The target is a GAF domain-containing protein from Bacillaceae.

Target sequence: MTLSVEQKITDLLIEIRLQLEVDFVGLAMAAENADGEVVIKWKYVSNNRNNRYQKIVLQVGKGIAGIVWKTARPYVIEDAKKDIQETKDFPLTITEQLVSMAAIPLLNGHEVQAVLLGGFRKKKKLNQEFIDQLISLCTEINPLLLEVRG

Starting minibinder sequence: SLEELVIMIAWGEVPPEEVESSLYEKRDEVEEKAGDNPEVREELEKLDEKIEEGLEAYEPEKIEENFDFLSDIYFAAMEVREAIEEVEENQ

Predicted starting complex, target first:
């Protein structure tokens, strides 16, 4: 059976979701706005409750994906409810009801190519083992990223 | 901000009897910044529609269902704020 690149990416997000038992997985990628500026959008998701993620447009440094894009380092929120001042700028948290989440960069050399997020709709302890597993499972996504640009 | 208030409501940090008054209070603050610009006023009207729809649907015990219309209010508030910022950048 031959799958499109988009279906391969979606299938990998499902595998990550099921293996790590997270409630939601999202993959954010670069896009251009009407002015030709680079923005970040959630392009692929798994187990979303609605399609509002499609309306999210982030600048570098804004939102959890924008912060990971800027720093090239994982970013963890263990309880969105306890840090409203920070999460008021994270529209994905309200629209997908995410309480605990981790976002990691997918790198090509030193450049961020995408941001992968795994999230829970209840509070969960997110230790380094979870982050390492998320990083390990997403390595198959990297080669597919160049093909979906097209 | 209105977005911050919406998130507080979504997580149950606002007493249910204060939700309506708090939303309209913050909405009025946004309107004061909007002035009379027709593009911003158009987004403000959409925000008003989402607030009215959300208040009709709001049930403090149904937290998961509240997130749906609270998300709509959040995104409408964000569009108004972005419209205001766009006008200010052109000054």
């Amino acid at each position: 059976m031959t799958l499109s690149v988009e279906q391969k990416i979606t299938d990998l997000l499902i595998e990550i979701r099921l293996q790590l038992e997270v409630d939601f997985v999202g993959l954010a990628m670069a896009a251009e706005n009407a002015d030709g500026e680079v923005v970040i959008k959630w392009k692929y998701v798994s187990n979303n409750r609605n399609n509002r993620y499609q309306k999210i447009v982030l600048q570098v440094g804004k939102g959890i994906a924008g912060i990971v894009w800027k720093t090239a380092r994982p970013y963890v929120i263990e309880d969105a409810k306890k840090d409203i001042q920070e999460t008021k700028d994270f529209p994905l948290t309200i629209t997908e009801q995410l309480v605990s989440m981790a976002a990691i960069p997918l790198l090509n050399g030193h450049e961020v190519q995408a941001v992968l997020l795994g999230g829970f709709r209840k509070k969960k302890k997110l230790n380094q083992e979870f982050i390492d597993q998320l990083i390990s499972l997403c390595t198959e996504i990297n080669p597919l990223l160049l093909e979906v640009r097209g | 901000s209105l977005e911050e208030l919406v998130i507080m409501i979504a997580w149950g940090e606002v007493p249910p009897e204060e939700v309506e008054s708090s939303l309209y209070e913050k909405r009025d603050e946004v309107e004061e910044k909007a002035g009379d610009n027709p593009e911003v006023r158009e987004e403000l009207e959409k925000l008003d529609e989402k607030i009215e729809e959300g208040l009709e649907a709001y049930e403090p015990e149904k937290i998961e269902e509240n997130f749906d219309f609270l998300s709509d209010i959040y995104f409408a508030a964000m569009e108004v704020r972005e419209a205001i910022e766009e006008v200010e950048e052109n000054q």

All structures and changes in binding described here are computed predictions, not measurements.

## Candidate 1: W11F

Q: What happens when W11F puts a smaller aromatic ring in the binder's first helix?

A: The candidate ranks worse than the starting design. Binder W11 rests against target K81, I84 and V99. Phenylalanine keeps K81 and I84 and adds target A80 and T93, but loses V99. Among other shifts, binder Y74 loses its hydrogen bond to the backbone of target K88. The larger ring probably fills this site better, and W11 stays.

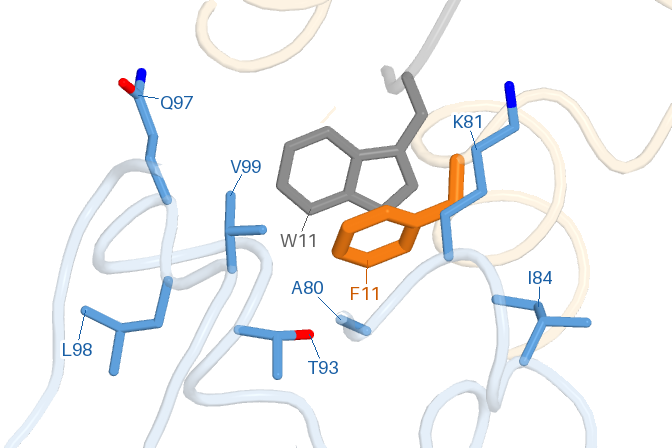
W11F, with the old side chain in gray, the new one in orange and target residues, including K81, I84 and V99, in blue. Each close-up shows one of several predicted models, with close polar atoms joined by dashes; the text counts only contacts that most of the models share.

## Candidate 2: D68W

Q: How does D68W, trading an acid for a large ring in binder helix 4, fare?

A: It scores below the starting design. Binder D68 forms a salt bridge and a backbone hydrogen bond with target R52. Tryptophan gives up both and touches target N50 instead, while binder S71 loses its hydrogen bond to the backbone of target I94. The new contact apparently cannot replace those polar interactions, so D68 is kept.

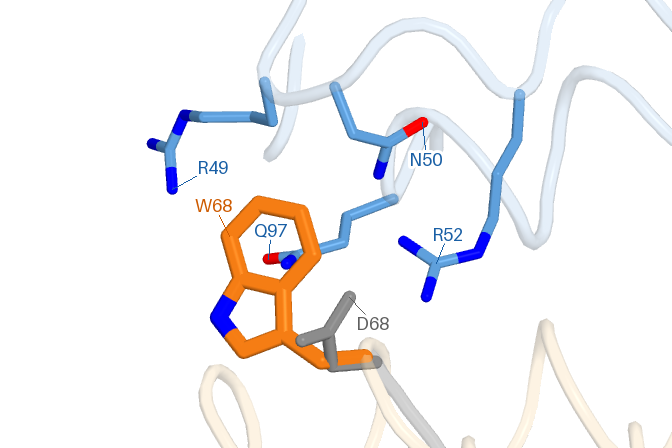
D68W beside target R49, N50, R52 and Q97.

## Candidate 3: L70M

Q: What does L70M, a swap between hydrophobic residues in binder helix 4, do?

A: Predicted affinity is about the same, and the mutation is not adopted. Binder L70 only grazes target I94, and methionine makes no lasting contact with the target. Elsewhere, binder I7 gains target I94 while binder W11 loses target I84, changes that may offset each other.

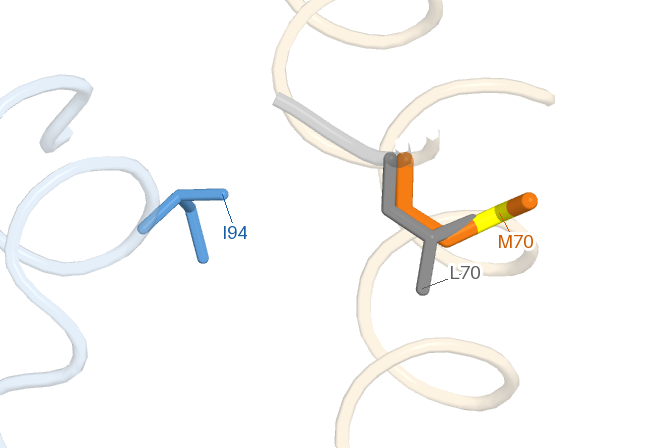
L70M near target I94.

## Candidate 4: L70E

Q: And if L70E places a negative charge at the same position?

A: This candidate ranks far worse than the starting design and is dropped. The binder cannot be placed reliably on the target, so contacts offer no explanation. Since methionine is tolerated, the position may need a nonpolar side chain, perhaps because partly burying a charge is costly.

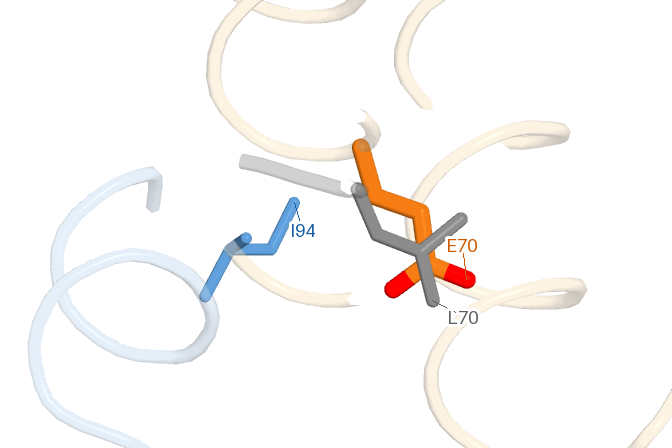
L70E shown with target I94.

## Candidate 5: S71W

Q: What follows when S71W replaces a small polar residue in binder helix 4 with tryptophan?

A: Predicted affinity decreases sharply, so S71 stays. The serine sits against target R52 and T95 and hydrogen bonds to the backbone of target I94. The modelled complex with tryptophan is too uncertain to read, but a plausible inference is that such a close approach leaves no room for a bulky ring.

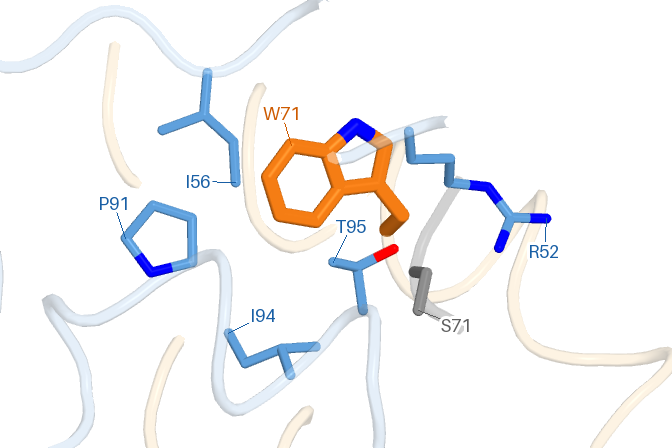
S71W among target R52, I56, P91, I94 and T95.

## Candidate 6: F75R

Q: How does the design respond to F75R, which brings a positive charge to binder helix 4?

A: It scores far below the starting design, which remains the best design so far. Binder F75 lies against target K55, I56 and P91, whereas the arginine variant has no dependable docked arrangement. Arginine probably suits this nonpolar contact poorly, and nearby target R52 and K55 may repel it.

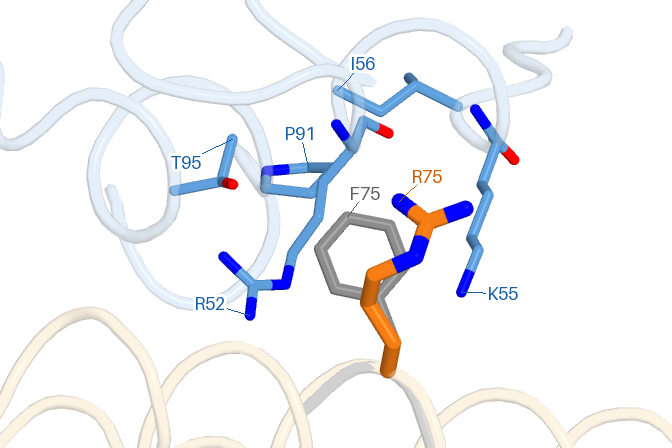
F75R laid onto the earlier design's pose, with target R52, K55, I56, P91 and T95.

## Candidate 7: I7L

Q: What is the effect of I7L, which moves a side-chain branch in binder helix 1?

A: The candidate ranks better and becomes the best design so far. Leucine keeps the contacts that isoleucine makes with target I84 and K88, and also reaches target I94. The two side chains match in size and are both hydrophobic, so the gain probably comes from shape. I7L is carried forward.

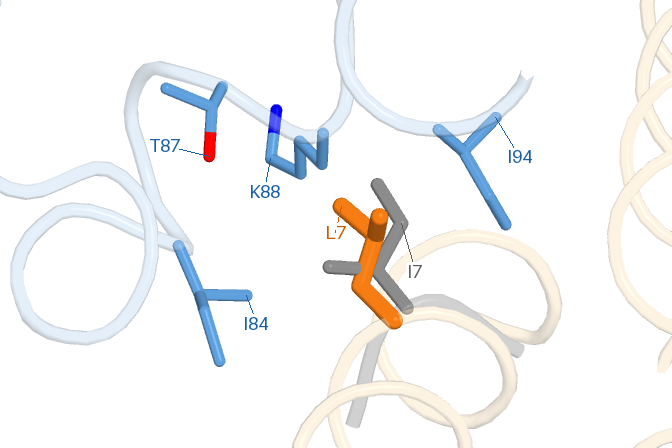
I7L with target I84, T87, K88 and I94.

## Candidate 8: L2M and E3M

Q: What happens when L2M and E3M are made together at the start of binder helix 1?

A: Predicted affinity increases over the I7L design, and both mutations are kept. Local contacts do not explain this: binder position 2 has no regular target partner, and position 3 merely brushes target K88, before and after. Elsewhere, a salt bridge appears between binder R81 and target D89. It may contribute, but neither mutation can be credited alone.

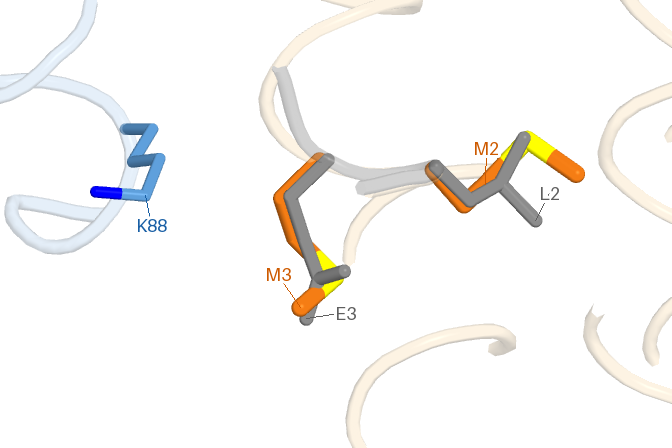
L2M and E3M, shown with target K88.

## Candidate 9: S71A

Q: What does removing the binder's serine hydroxyl with S71A do?

A: The candidate scores about level with the best design so far and is not kept. Alanine loses the hydrogen bond to the backbone of target I94 and the contacts with target R52 and T95, but nestles against I94. Taken with S71W, this suggests that small size matters more here than the hydroxyl.

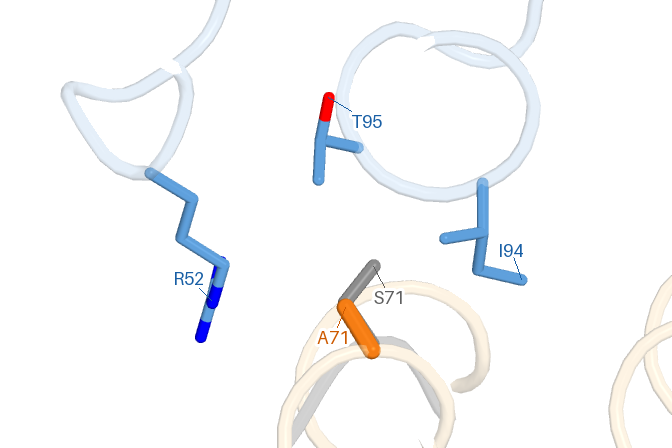
S71A next to target R52, I94 and T95.

## Candidate 10: V40P

Q: How does V40P, a proline in binder helix 3, affect the design?

A: The ranking hardly moves, and V40 stays. Neither residue is in sustained contact with the target. Proline often disturbs helices, but any such cost does not show in this comparison.

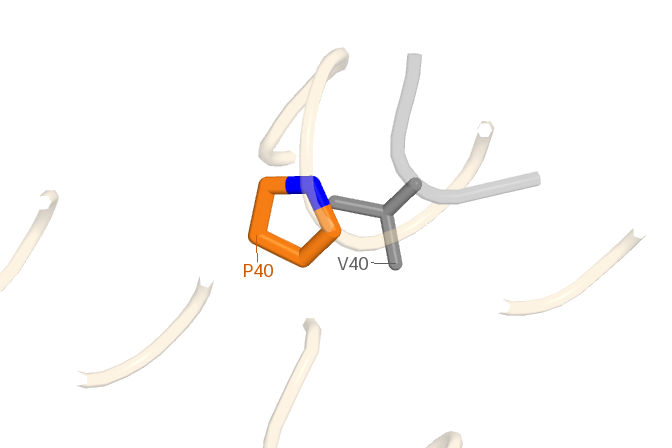
V40P, with no target residue close enough to be drawn.

## Candidate 11: W11Q

Q: What comes of W11Q, which replaces the binder's tryptophan with a polar amide?

A: It ranks far worse than the best design so far, and W11 is retained. Glutamine keeps target K81 but loses target I84 and V99. New contacts elsewhere, including a salt bridge from binder E13 to target K81, do not make up the difference. Together with W11F, this points to a site that favors a large hydrophobic ring.

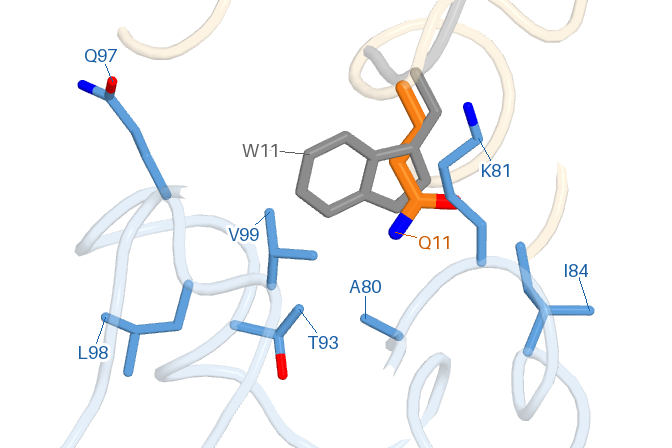
W11Q with target residues including K81, I84, T93 and V99.

## Candidate 12: D68W

Q: How does D68W fare in a binder that now carries L2M, E3M and I7L?

A: Predicted affinity decreases again, so D68 remains. Tryptophan once more trades the salt bridge and backbone hydrogen bond with target R52 for contact with target N50. Binder S71 shifts its hydrogen bond from the backbone of target I94 to R52. The same outcome in both backgrounds supports a role for the charge pair.

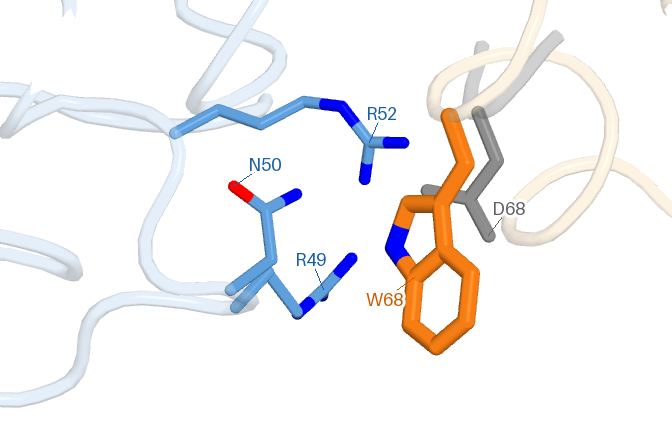
D68W near target R49, N50 and R52.

## Candidate 13: D72E

Q: What does lengthening an acid in binder helix 4 with D72E change?

A: The candidate ranks about the same as the best design so far, and D72 stays. Aspartate forms a salt bridge with target R52. Glutamate keeps it, lies along R52 and adds a bridge to target K55. That extra pairing may be worth little because water competes for exposed charges and a longer side chain costs more to hold still.

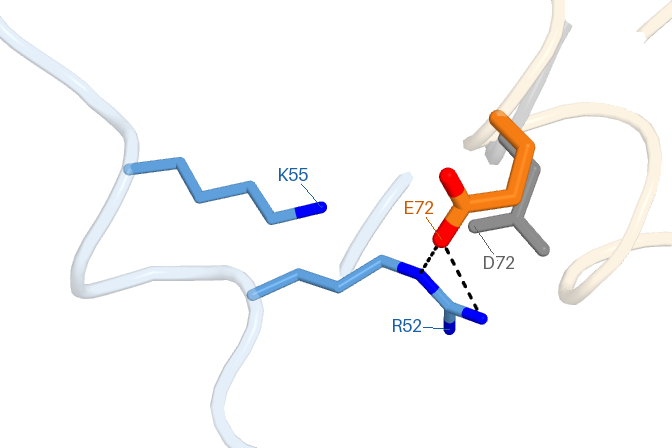
D72E with target R52 and K55.

## Candidate 14: F75L

Q: What happens when F75L exchanges the binder's aromatic ring for a smaller aliphatic side chain?

A: It scores above the best design so far and is carried forward. At this stage, binder F75 touches target R52, K55, I56, P91 and T95, and leucine keeps only R52, K55 and T95. However, binder M78 now meets target P91, and binder Y74 gains a hydrogen bond to the backbone of target F90. Leucine may let the helix settle more favorably while, unlike arginine, keeping the position nonpolar.

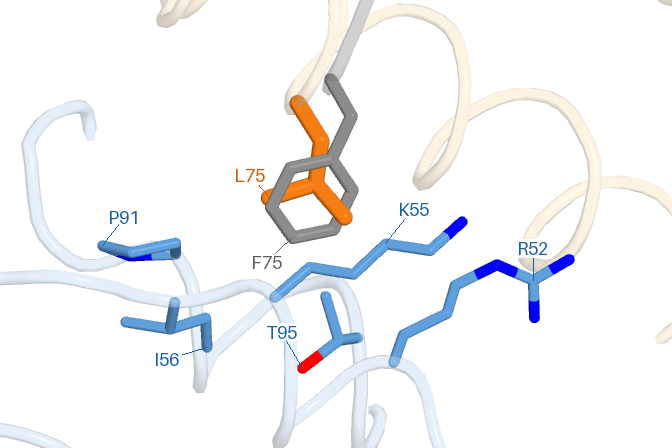
F75L among target R52, K55, I56, P91 and T95.

## Candidate 15: A57L

Q: What does A57L, a larger hydrophobic residue in binder helix 3, bring?

A: Predicted affinity is essentially unchanged, and the mutation is left out. Neither alanine nor leucine engages the target consistently, so the added bulk probably has nothing there to act on.

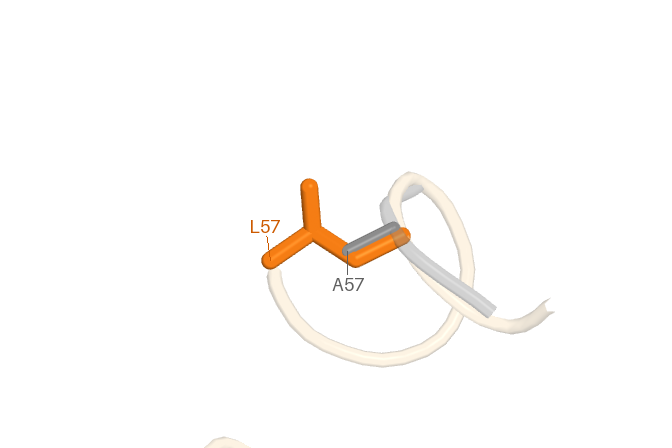
A57L, with no target residue near enough to appear.

## Candidate 16: E82G

Q: How does E82G, which removes a side chain from binder helix 4, compare?

A: It scores about even with the best design so far and is not adopted. Binder E82 only skims target V57, and glycine loses even that. The glutamate seems to contribute little to the interface.

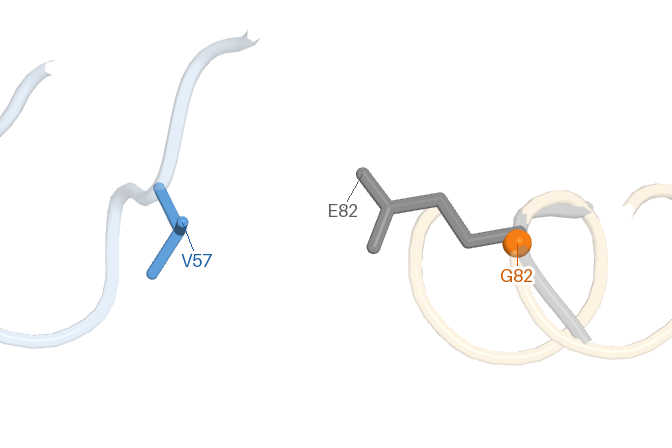
E82G near target V57.

## The final design

The best design overall carries L2M, E3M, I7L and F75L. It ranks far better than the starting design, and its interface is predicted with confidence.

Final sequence: SMMELVLMIAWGEVPPEEVESSLYEKRDEVEEKAGDNPEVREELEKLDEKIEEGLEAYEPEKIEENFDFLSDIYLAAMEVREAIEEVEENQ

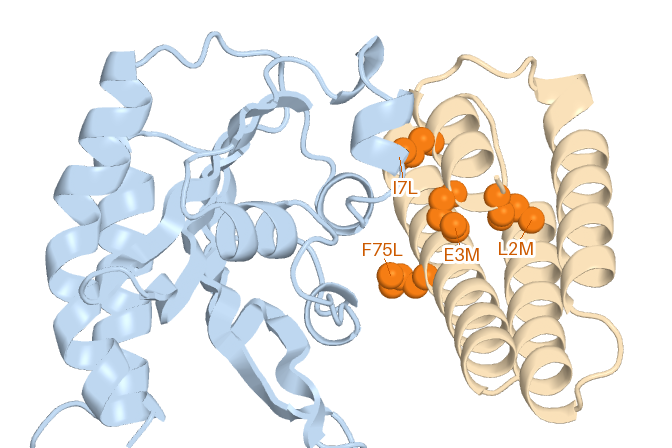
The whole final complex, with the target in pale blue, the binder in pale orange and the side chains that differ from the start as orange spheres.

## What this target wants from a binder

The predictions favor an interface carried by binder helices 1 and 4. On helix 1, they prefer leucine at position 7, against target I84, K88 and I94, and tryptophan at position 11, against target K81, I84 and V99.

On helix 4, they favor aspartate at position 68 to pair with target R52, which either acid at position 72 also reaches. Binder position 71 suits a small residue, serine or alanine. Position 75 does best with leucine among the residues tried, and position 70 accepts leucine or methionine.

Other modelled contacts are not tested by mutation: binder E4 with target I84, Q85 and K88, binder F67 with target I94 and Q97, binder Y74 with the backbone of target K88 and F90, and binder M78 with target P91. The same holds for the salt bridges from binder E64 to target R49 and from binder R81 to target D89. The methionines at binder positions 2 and 3 are supported only as a pair.

For predicted affinity, the binder changes to avoid are a smaller or polar residue at position 11, tryptophan in place of the acid at 68, a negative charge at 70, bulk at 71 and a positive charge at 75.